Designing a minibinder against a putative lactoylglutathione lyase-related enzyme from Actinomadura citrea

Target sequence: MGIRINGIVIDANDLDLLAEFWSRLLGLAITRREDDWISLGPHFAMQKVPEAKGVKNRVHFDLVADDFPQAVALAVELGASPVGEMQEDLWQVWRDPEGNEFCICVS

Starting binder: GLVTFDVSFRDDDGNAYSVSLTVDPAEGLTLRQIFDMLLRRVQRQYGASPSVRRAARRAIREVLLAYAAAR

The predicted pose of the binder on its target:
């Protein structure tokens, strides 16, 4: 069987803020909470780090929204910000509250 | 079943271009990823100048928006 991806970990400066954002955006329950770690189920987590984000991320989520206008409204409510305009009427780049880039795509 | 995206367009000088991409929906590709793959195929096949890229982007967008609406 070899090596497999178990999950994704996002480094966070404000662990509670970032975990709350992703938990609510994706509808994922917080399943473990430690001083320096929060799990959102078995395959997604945040860990606390001291260093600030410096440059554009080279890894990002491509999120697909069943209802794109609703997803945009939710992202804004939760503290994400758009990066430029919607692209080709098909997707838009966003930043989470700590500046991590991700995409919201039409389904 | 497999889905084929066939895109045909003309540049500002009237030259004709075409590109296609066949995907299995089980691959889980987003429309952004399909857009990017089609545009890269244009560049690979034709060495796309800015005017060709502009025409390609518009044509690809139209095809993919129609696909999304029909789902």
């Amino acid at each position: 069987m070899g090596i497999r991806i178990n999950g994704i970990v996002i480094d966070a400066n404000d662990l509670d803020l970032l975990a709350e954002f992703w938990s609510r955006l994706l509808g994922l329950a917080i399943t473990r909470r430690e001083d320096d770690w929060i799990s959102l189920g078995p395959h997604f987590a945040m860990q606390k780090v001291p260093e600030a984000k410096g440059v554009k991320n080279r890894v990002h989520f491509d999120l697909v929204a069943d209802d794109f206008p609703q997803a945009v409204a939710l992202a804004v409510e939760l503290g994400a910000s758009p990066v430029g305009e919607m692209q080709e009427d098909l997707w838009q780049v966003w930043r989470d509250p700590e500046g991590n880039e991700f995409c919201i795509c039409v389904s | 079943g497999l889905v084929t995206f066939d895109v045909s367009f003309r540049d500002d000088d009237g030259n004709a271009y075409s590109v296609s991409l066949t995907v299995d929906p089980a691959e889980g590709l987003t429309l952004r990823q399909i857009f990017d793959m089609l545009l890269r195929r244009v560049q690979r096949q034709y060495g796309a100048s800015p005017s060709v890229r502009r025409a390609a982007r518009r044509a690809i967008r139209e095809v993919l928006l129609a696909y999304a609406a029909a789902r």

Every structure and every change in binding described here is a computed prediction, not a measurement.

Q: In the binder's first helix, R32 forms a salt bridge with the target's D62 and rests against W91. In its second helix, L65 contacts the target's D89 and L90. Should R32Q with L65D go forward?

A: No; the pair is predicted to undermine binding. The variant cannot be placed on the target with confidence. Glutamine lacks the charge to pair with D62, and aspartate may be repelled by D89, so either could be responsible.

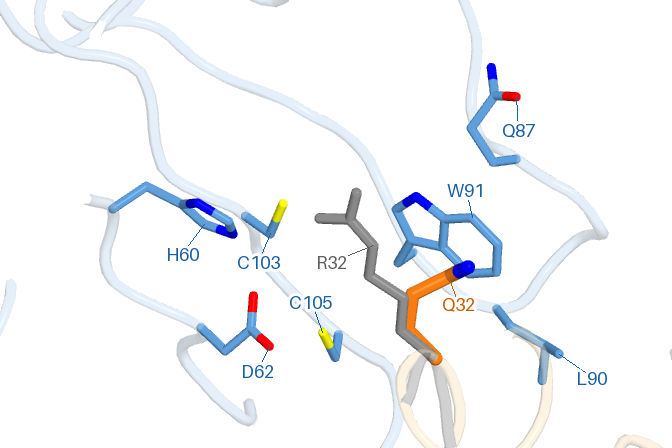
R32Q laid onto the starting pose near the target's D62 and W91, with the old side chain gray, the new one orange and target residues blue. Each close-up shows one of several predicted models, with close polar atoms joined by dashes; the text counts only contacts that most of the models share.

Q: The binder's R32 pairs with the target's D62, while A68, late in the second helix, only grazes the target's V106 and S107. If the binder carried R32K and A68R, would predicted binding get stronger?

A: Yes, much stronger, and this becomes the running best. K32 keeps the salt bridge and the W91 contact and adds the target's C103 and C105. R68 lies against V106 and hydrogen-bonds to the S107 backbone. Slimmer lysine may fit its site better, while arginine spans a gap that alanine cannot.

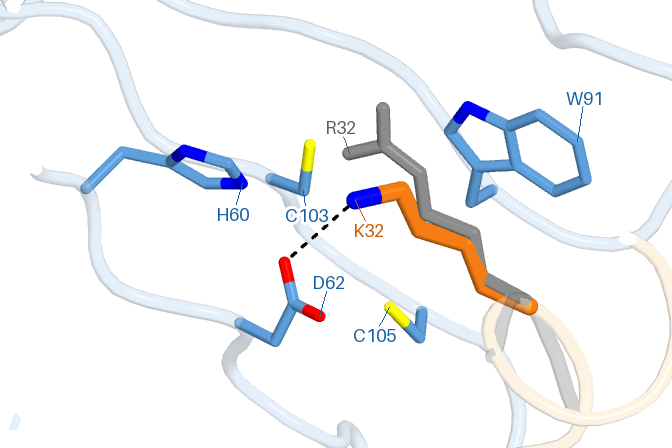
R32K beside the target's D62, W91, C103 and C105.

Q: The binder's L65 sits against the target's D89 and L90, and R68 holds V106 and S107. Is the L65F, R68A variant predicted to bind worse than the running best?

A: Yes, far worse. Both new residues only brush their partners. Alanine gives up the backbone hydrogen bond, and the rigid phenyl ring may not settle where leucine does.

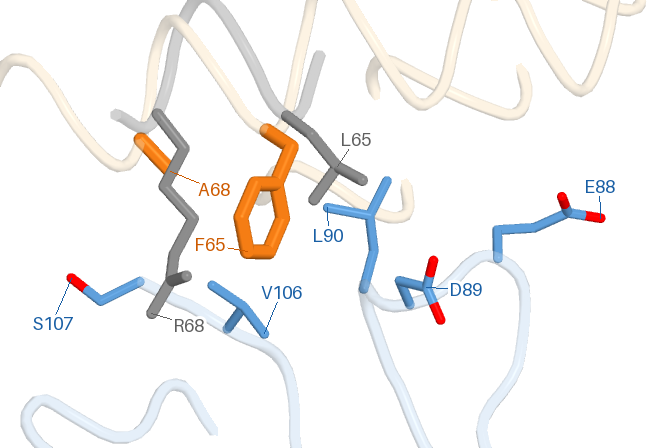
L65F and R68A near the target's D89, L90, V106 and S107.

Q: The binder's F35, in the first helix, contacts the target's E88, L90 and W91, and L64, in the second, also meets L90. Is the F35L, L64Y variant expected to bind less or more avidly than the running best?

A: Much less avidly. No reliable pose emerges. Shrinking one side chain and enlarging the other plausibly spoils the hydrophobic fit around L90.

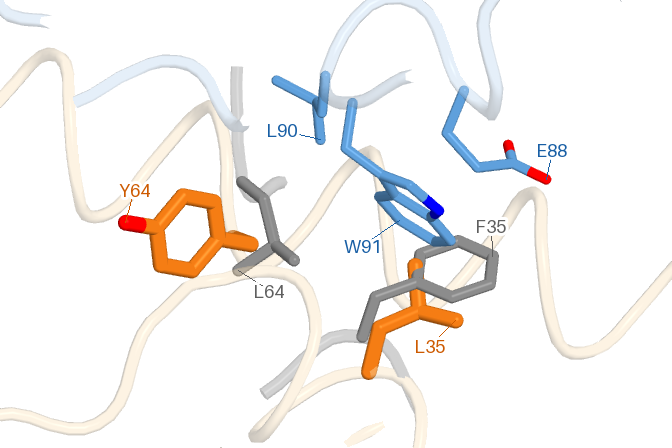
F35L and L64Y with the target's E88, L90 and W91.

Q: In the binder's second helix, R57 and R61 both form salt bridges with the target's E88, and R61 also touches D89. What is the predicted net effect of R57T with R61Y?

A: A large loss in binding. T57 makes no lasting contact. Y61 meets the target's Q87, E88 and L90 and hydrogen-bonds to the E88 backbone, but both salt bridges are gone. The binder's T30 and L31 also lose their packing, and K32 its bridge to D62, suggesting that the arginines steady the whole interface.

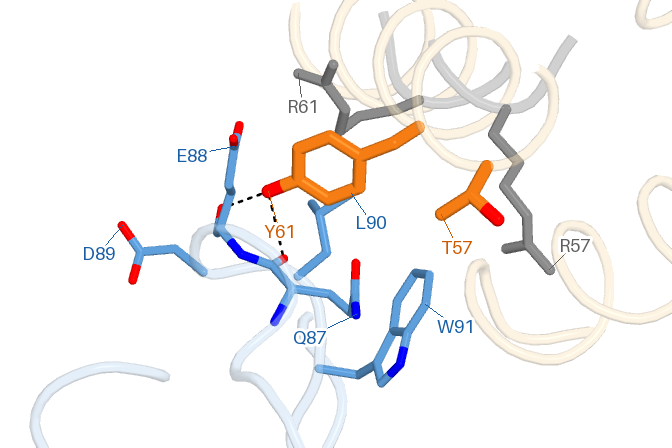
R57T and R61Y by the target's Q87, E88, D89 and L90.

Q: The binder's K32 pairs with the target's D62, and R68 bonds to the target's S107 backbone. Should K32T with R68M go forward?

A: No; it seems to undermine modelled binding severely. The binder's placement becomes uncertain. Threonine is short and neutral, and methionine's side chain cannot donate a hydrogen bond, so both polar links are probably lost.

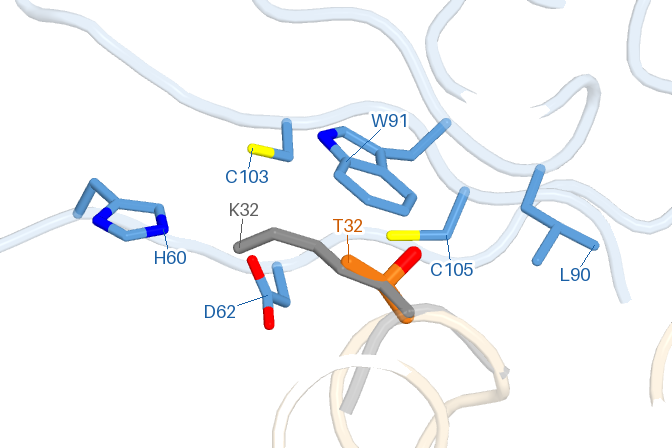
K32T near the target's D62, W91, C103 and C105.

Q: The binder's L64 and L65 both lean on the target's L90, with L65 also touching D89. With L64R and L65F, would predicted binding get stronger?

A: No, it would weaken sharply. No dependable complex is found. A charge beside hydrophobic L90 may be costly, though L65F also appears in an earlier losing pair.

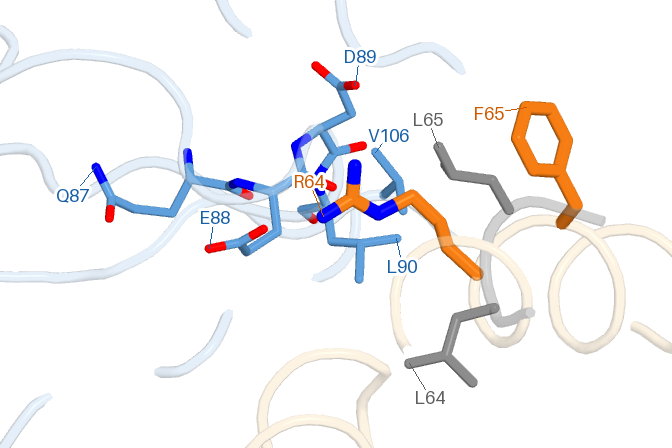
L64R and L65F laid onto the earlier pose near the target's D89 and L90.

Q: The binder's T30, in the loop before the first helix, touches the target's V64, and R61 engages the target's E88 and D89. Is the T30W, R61Y variant computed to bind worse than the running best?

A: Yes, much worse. Its position on the target is unresolved. R61Y again removes a positive charge from an acidic loop, and tryptophan may be too bulky beside V64.

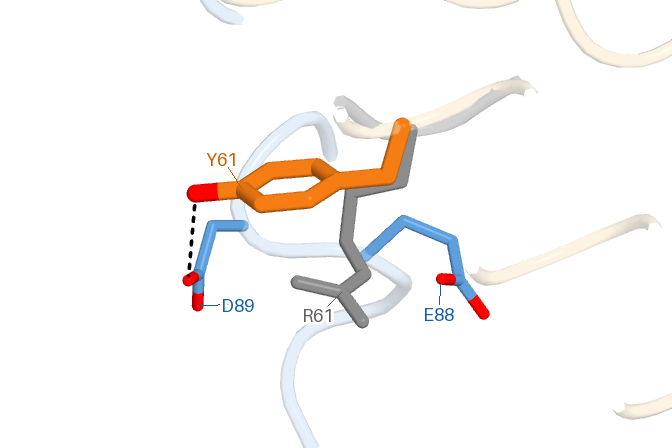
R61Y next to the target's E88 and D89.

Q: The binder's K32 bridges to the target's D62, while D36, a helical turn away, skims the target's W91. Is the K32I, D36E variant predicted to bind less or more avidly than the running best?

A: Far less avidly. It has no convincing pose. Glutamine, threonine and isoleucine at position 32 all accompany this result, each alongside another substitution, which suggests that D62 needs a positive partner.

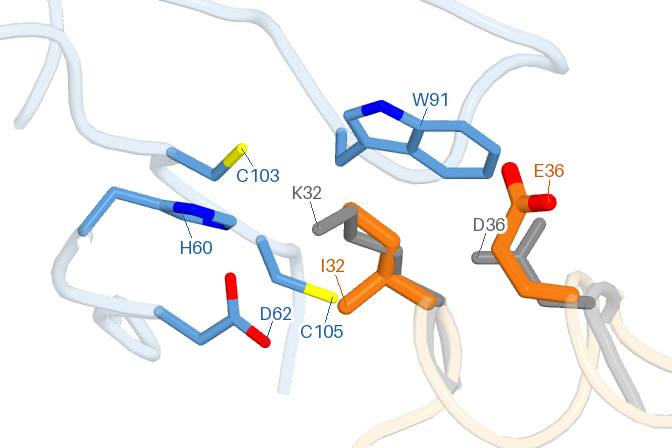
K32I and D36E near the target's D62 and W91.

Q: The binder's T30 rests on the target's V64, and Q33, in the first helix, hydrogen-bonds to the target's D62. What is the computed net effect of T30S with Q33L?

A: Essentially none, so the running best stays. S30 and L33 make only faint contact with those partners. The hydrogen bond appears dispensable, perhaps because K32 already engages D62.

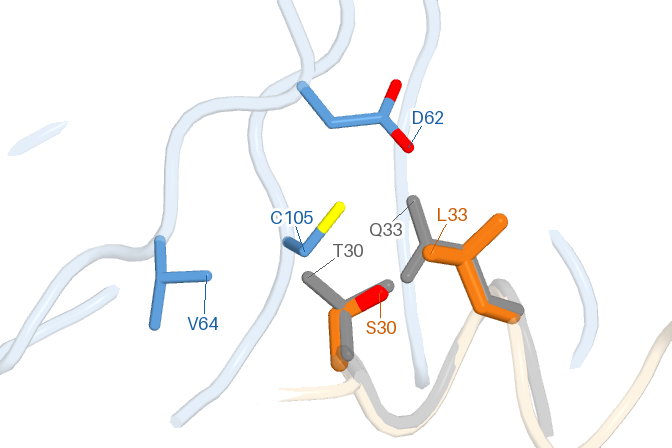
T30S and Q33L by the target's D62 and V64.

Q: The binder's loop residue P25 has no stable contact with the target, while T30 touches the target's V64. Should P25R with T30I go forward?

A: Yes; it is predicted to boost binding and becomes the running best. I30 covers the target's D62, V64 and C105, although the binder's L65 slips off L90. Isoleucine's larger nonpolar surface is the likely reason. R25 still makes no steady contact, but an indirect contribution cannot be excluded.

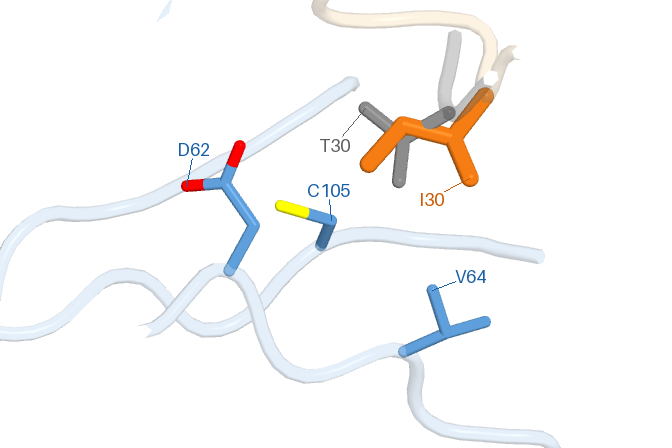
T30I against the target's D62, V64 and C105.

Q: In the binder's first helix, D36 just reaches the target's W91, and M37 has no regular partner on the target. With D36S and M37F, would modelled binding get stronger?

A: Yes, it would, and both substitutions join the running best. Neither new residue holds a target contact. Elsewhere, the binder's R61 gains packing on D89 while L64 eases off L90. The contacts do not readily explain the gain, though shedding a negative charge near an acidic surface might help.

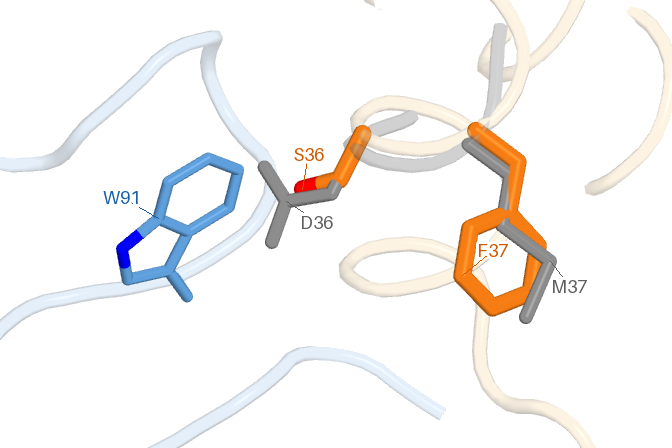
D36S and M37F with the target's W91.

Q: The binder's L31, in the first helix, lies against the target's L90, and Q33 now only grazes the target's D62. Is the L31M, Q33V variant expected to bind worse than the running best?

A: Yes, it is worse. M31 and V33 keep similar contacts, and the binder's R57 and L64 even gain packing on E88 and L90 respectively, so contacts do not account for the loss. Valine's poor fit to helices is one possibility.

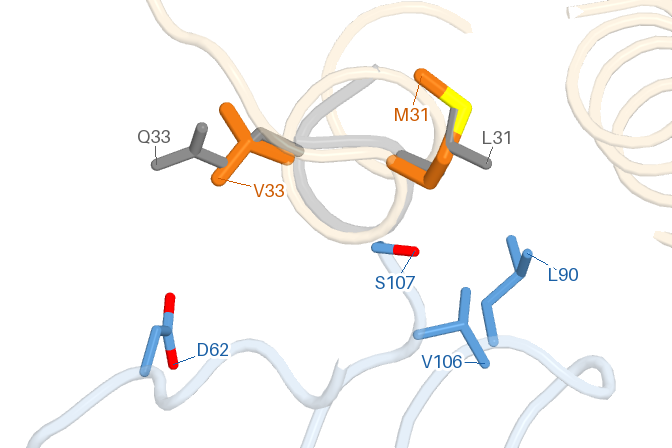
L31M and Q33V near the target's L90 and D62.

Q: The binder's I30 covers the target's D62, V64 and C105, while L64 now sits at the fringe of the target's L90. Is the I30V, L64F variant predicted to bind less or more avidly than the running best?

A: Less avidly. V30 retains only V64. F64 reaches L90 and the binder's Q33 regains its hydrogen bond, but F35 loses W91 and L65 loses D89. Valine may be too short, and the new ring may displace its neighbors.

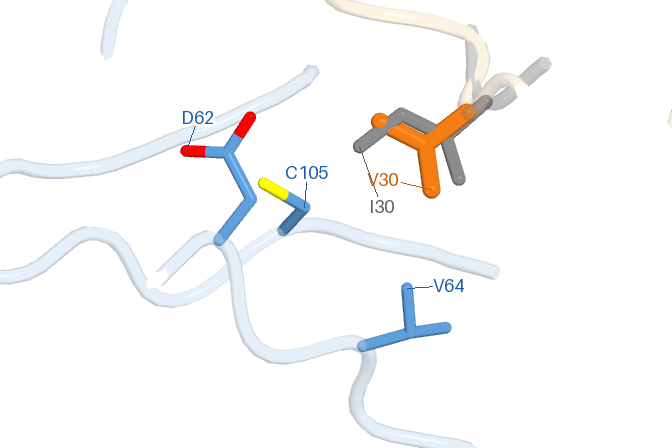
I30V beside the target's D62, V64 and C105.

Q: The binder's F35 spans the target's E88, L90 and W91, and L64 lightly touches L90. What is the predicted net effect of F35L with L64I?

A: A net loss in binding. L35 keeps E88 and L90 but misses W91. I64 packs against L90, while the binder's K32 loses C105 and L65 loses D89. Both F35L variants fare worse, hinting that the aromatic ring matters, although both also alter position 64.

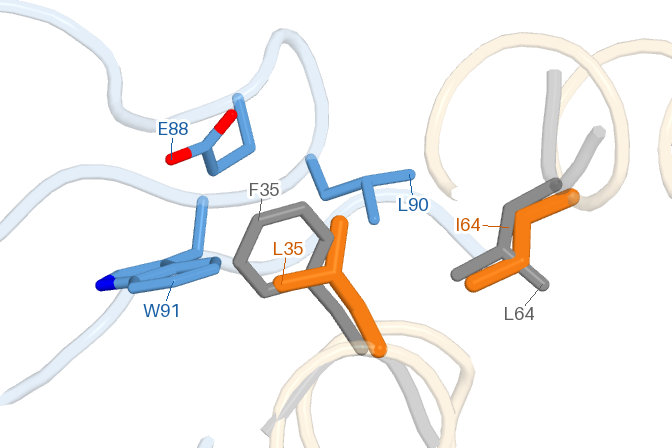
F35L and L64I with the target's E88, L90 and W91.

Q: The binder's R68 and its last residue, R71, both hydrogen-bond to the target's S107 backbone, and R68 also contacts V106. Should R68K with R71M go forward?

A: No; it seems to weaken predicted binding. K68 preserves both interactions, whereas M71 drifts out of contact. The lost bond at position 71 is the likelier cause, though neither substitution is tried alone.

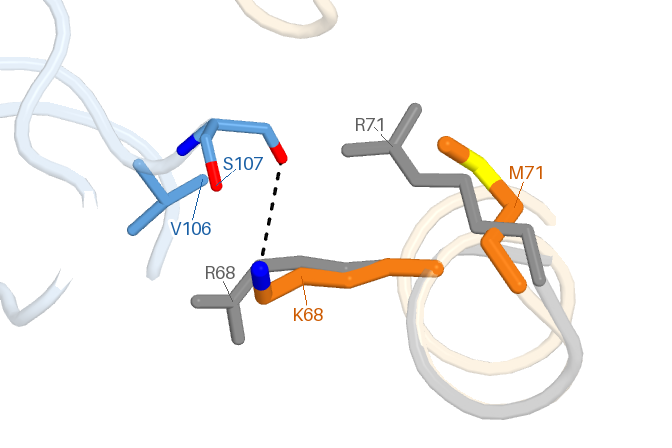
R68K and R71M by the target's V106 and S107.

The best design overall carries P25R, T30I, R32K, D36S, M37F and A68R. It is predicted to bind far better than the starting binder, with a confidently modelled interface.

Final binder: GLVTFDVSFRDDDGNAYSVSLTVDRAEGLILKQIFSFLLRRVQRQYGASPSVRRAARRAIREVLLAYRAAR

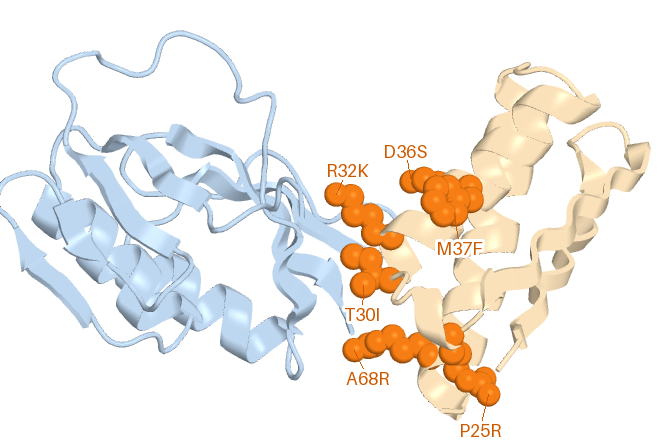
The final complex, with the target pale blue, the binder pale orange and side chains that differ from the start as orange spheres.

Because substitutions come in pairs, individual preferences are inferences. The predictions favor long, positive binder side chains at three sites: lysine at 32 for the target's D62, arginines at 57 and 61 for its E88 and D89 loop, and arginines at 68 and 71 for its S107 backbone.

They also favor well-sized hydrophobic binder residues: isoleucine at 30 over the target's V64 and C105, leucine at 31 against L90, phenylalanine at 35 across L90 and W91, and leucines kept at 64 and 65. The hydrogen bond from binder position 33 looks optional, and R25, S36 and F37 accompany gains without steady target contact. The predictions argue against neutralizing the positive anchors, shrinking positions 35 or 68, placing tryptophan at 30, or putting aromatic or charged residues at 64 and 65.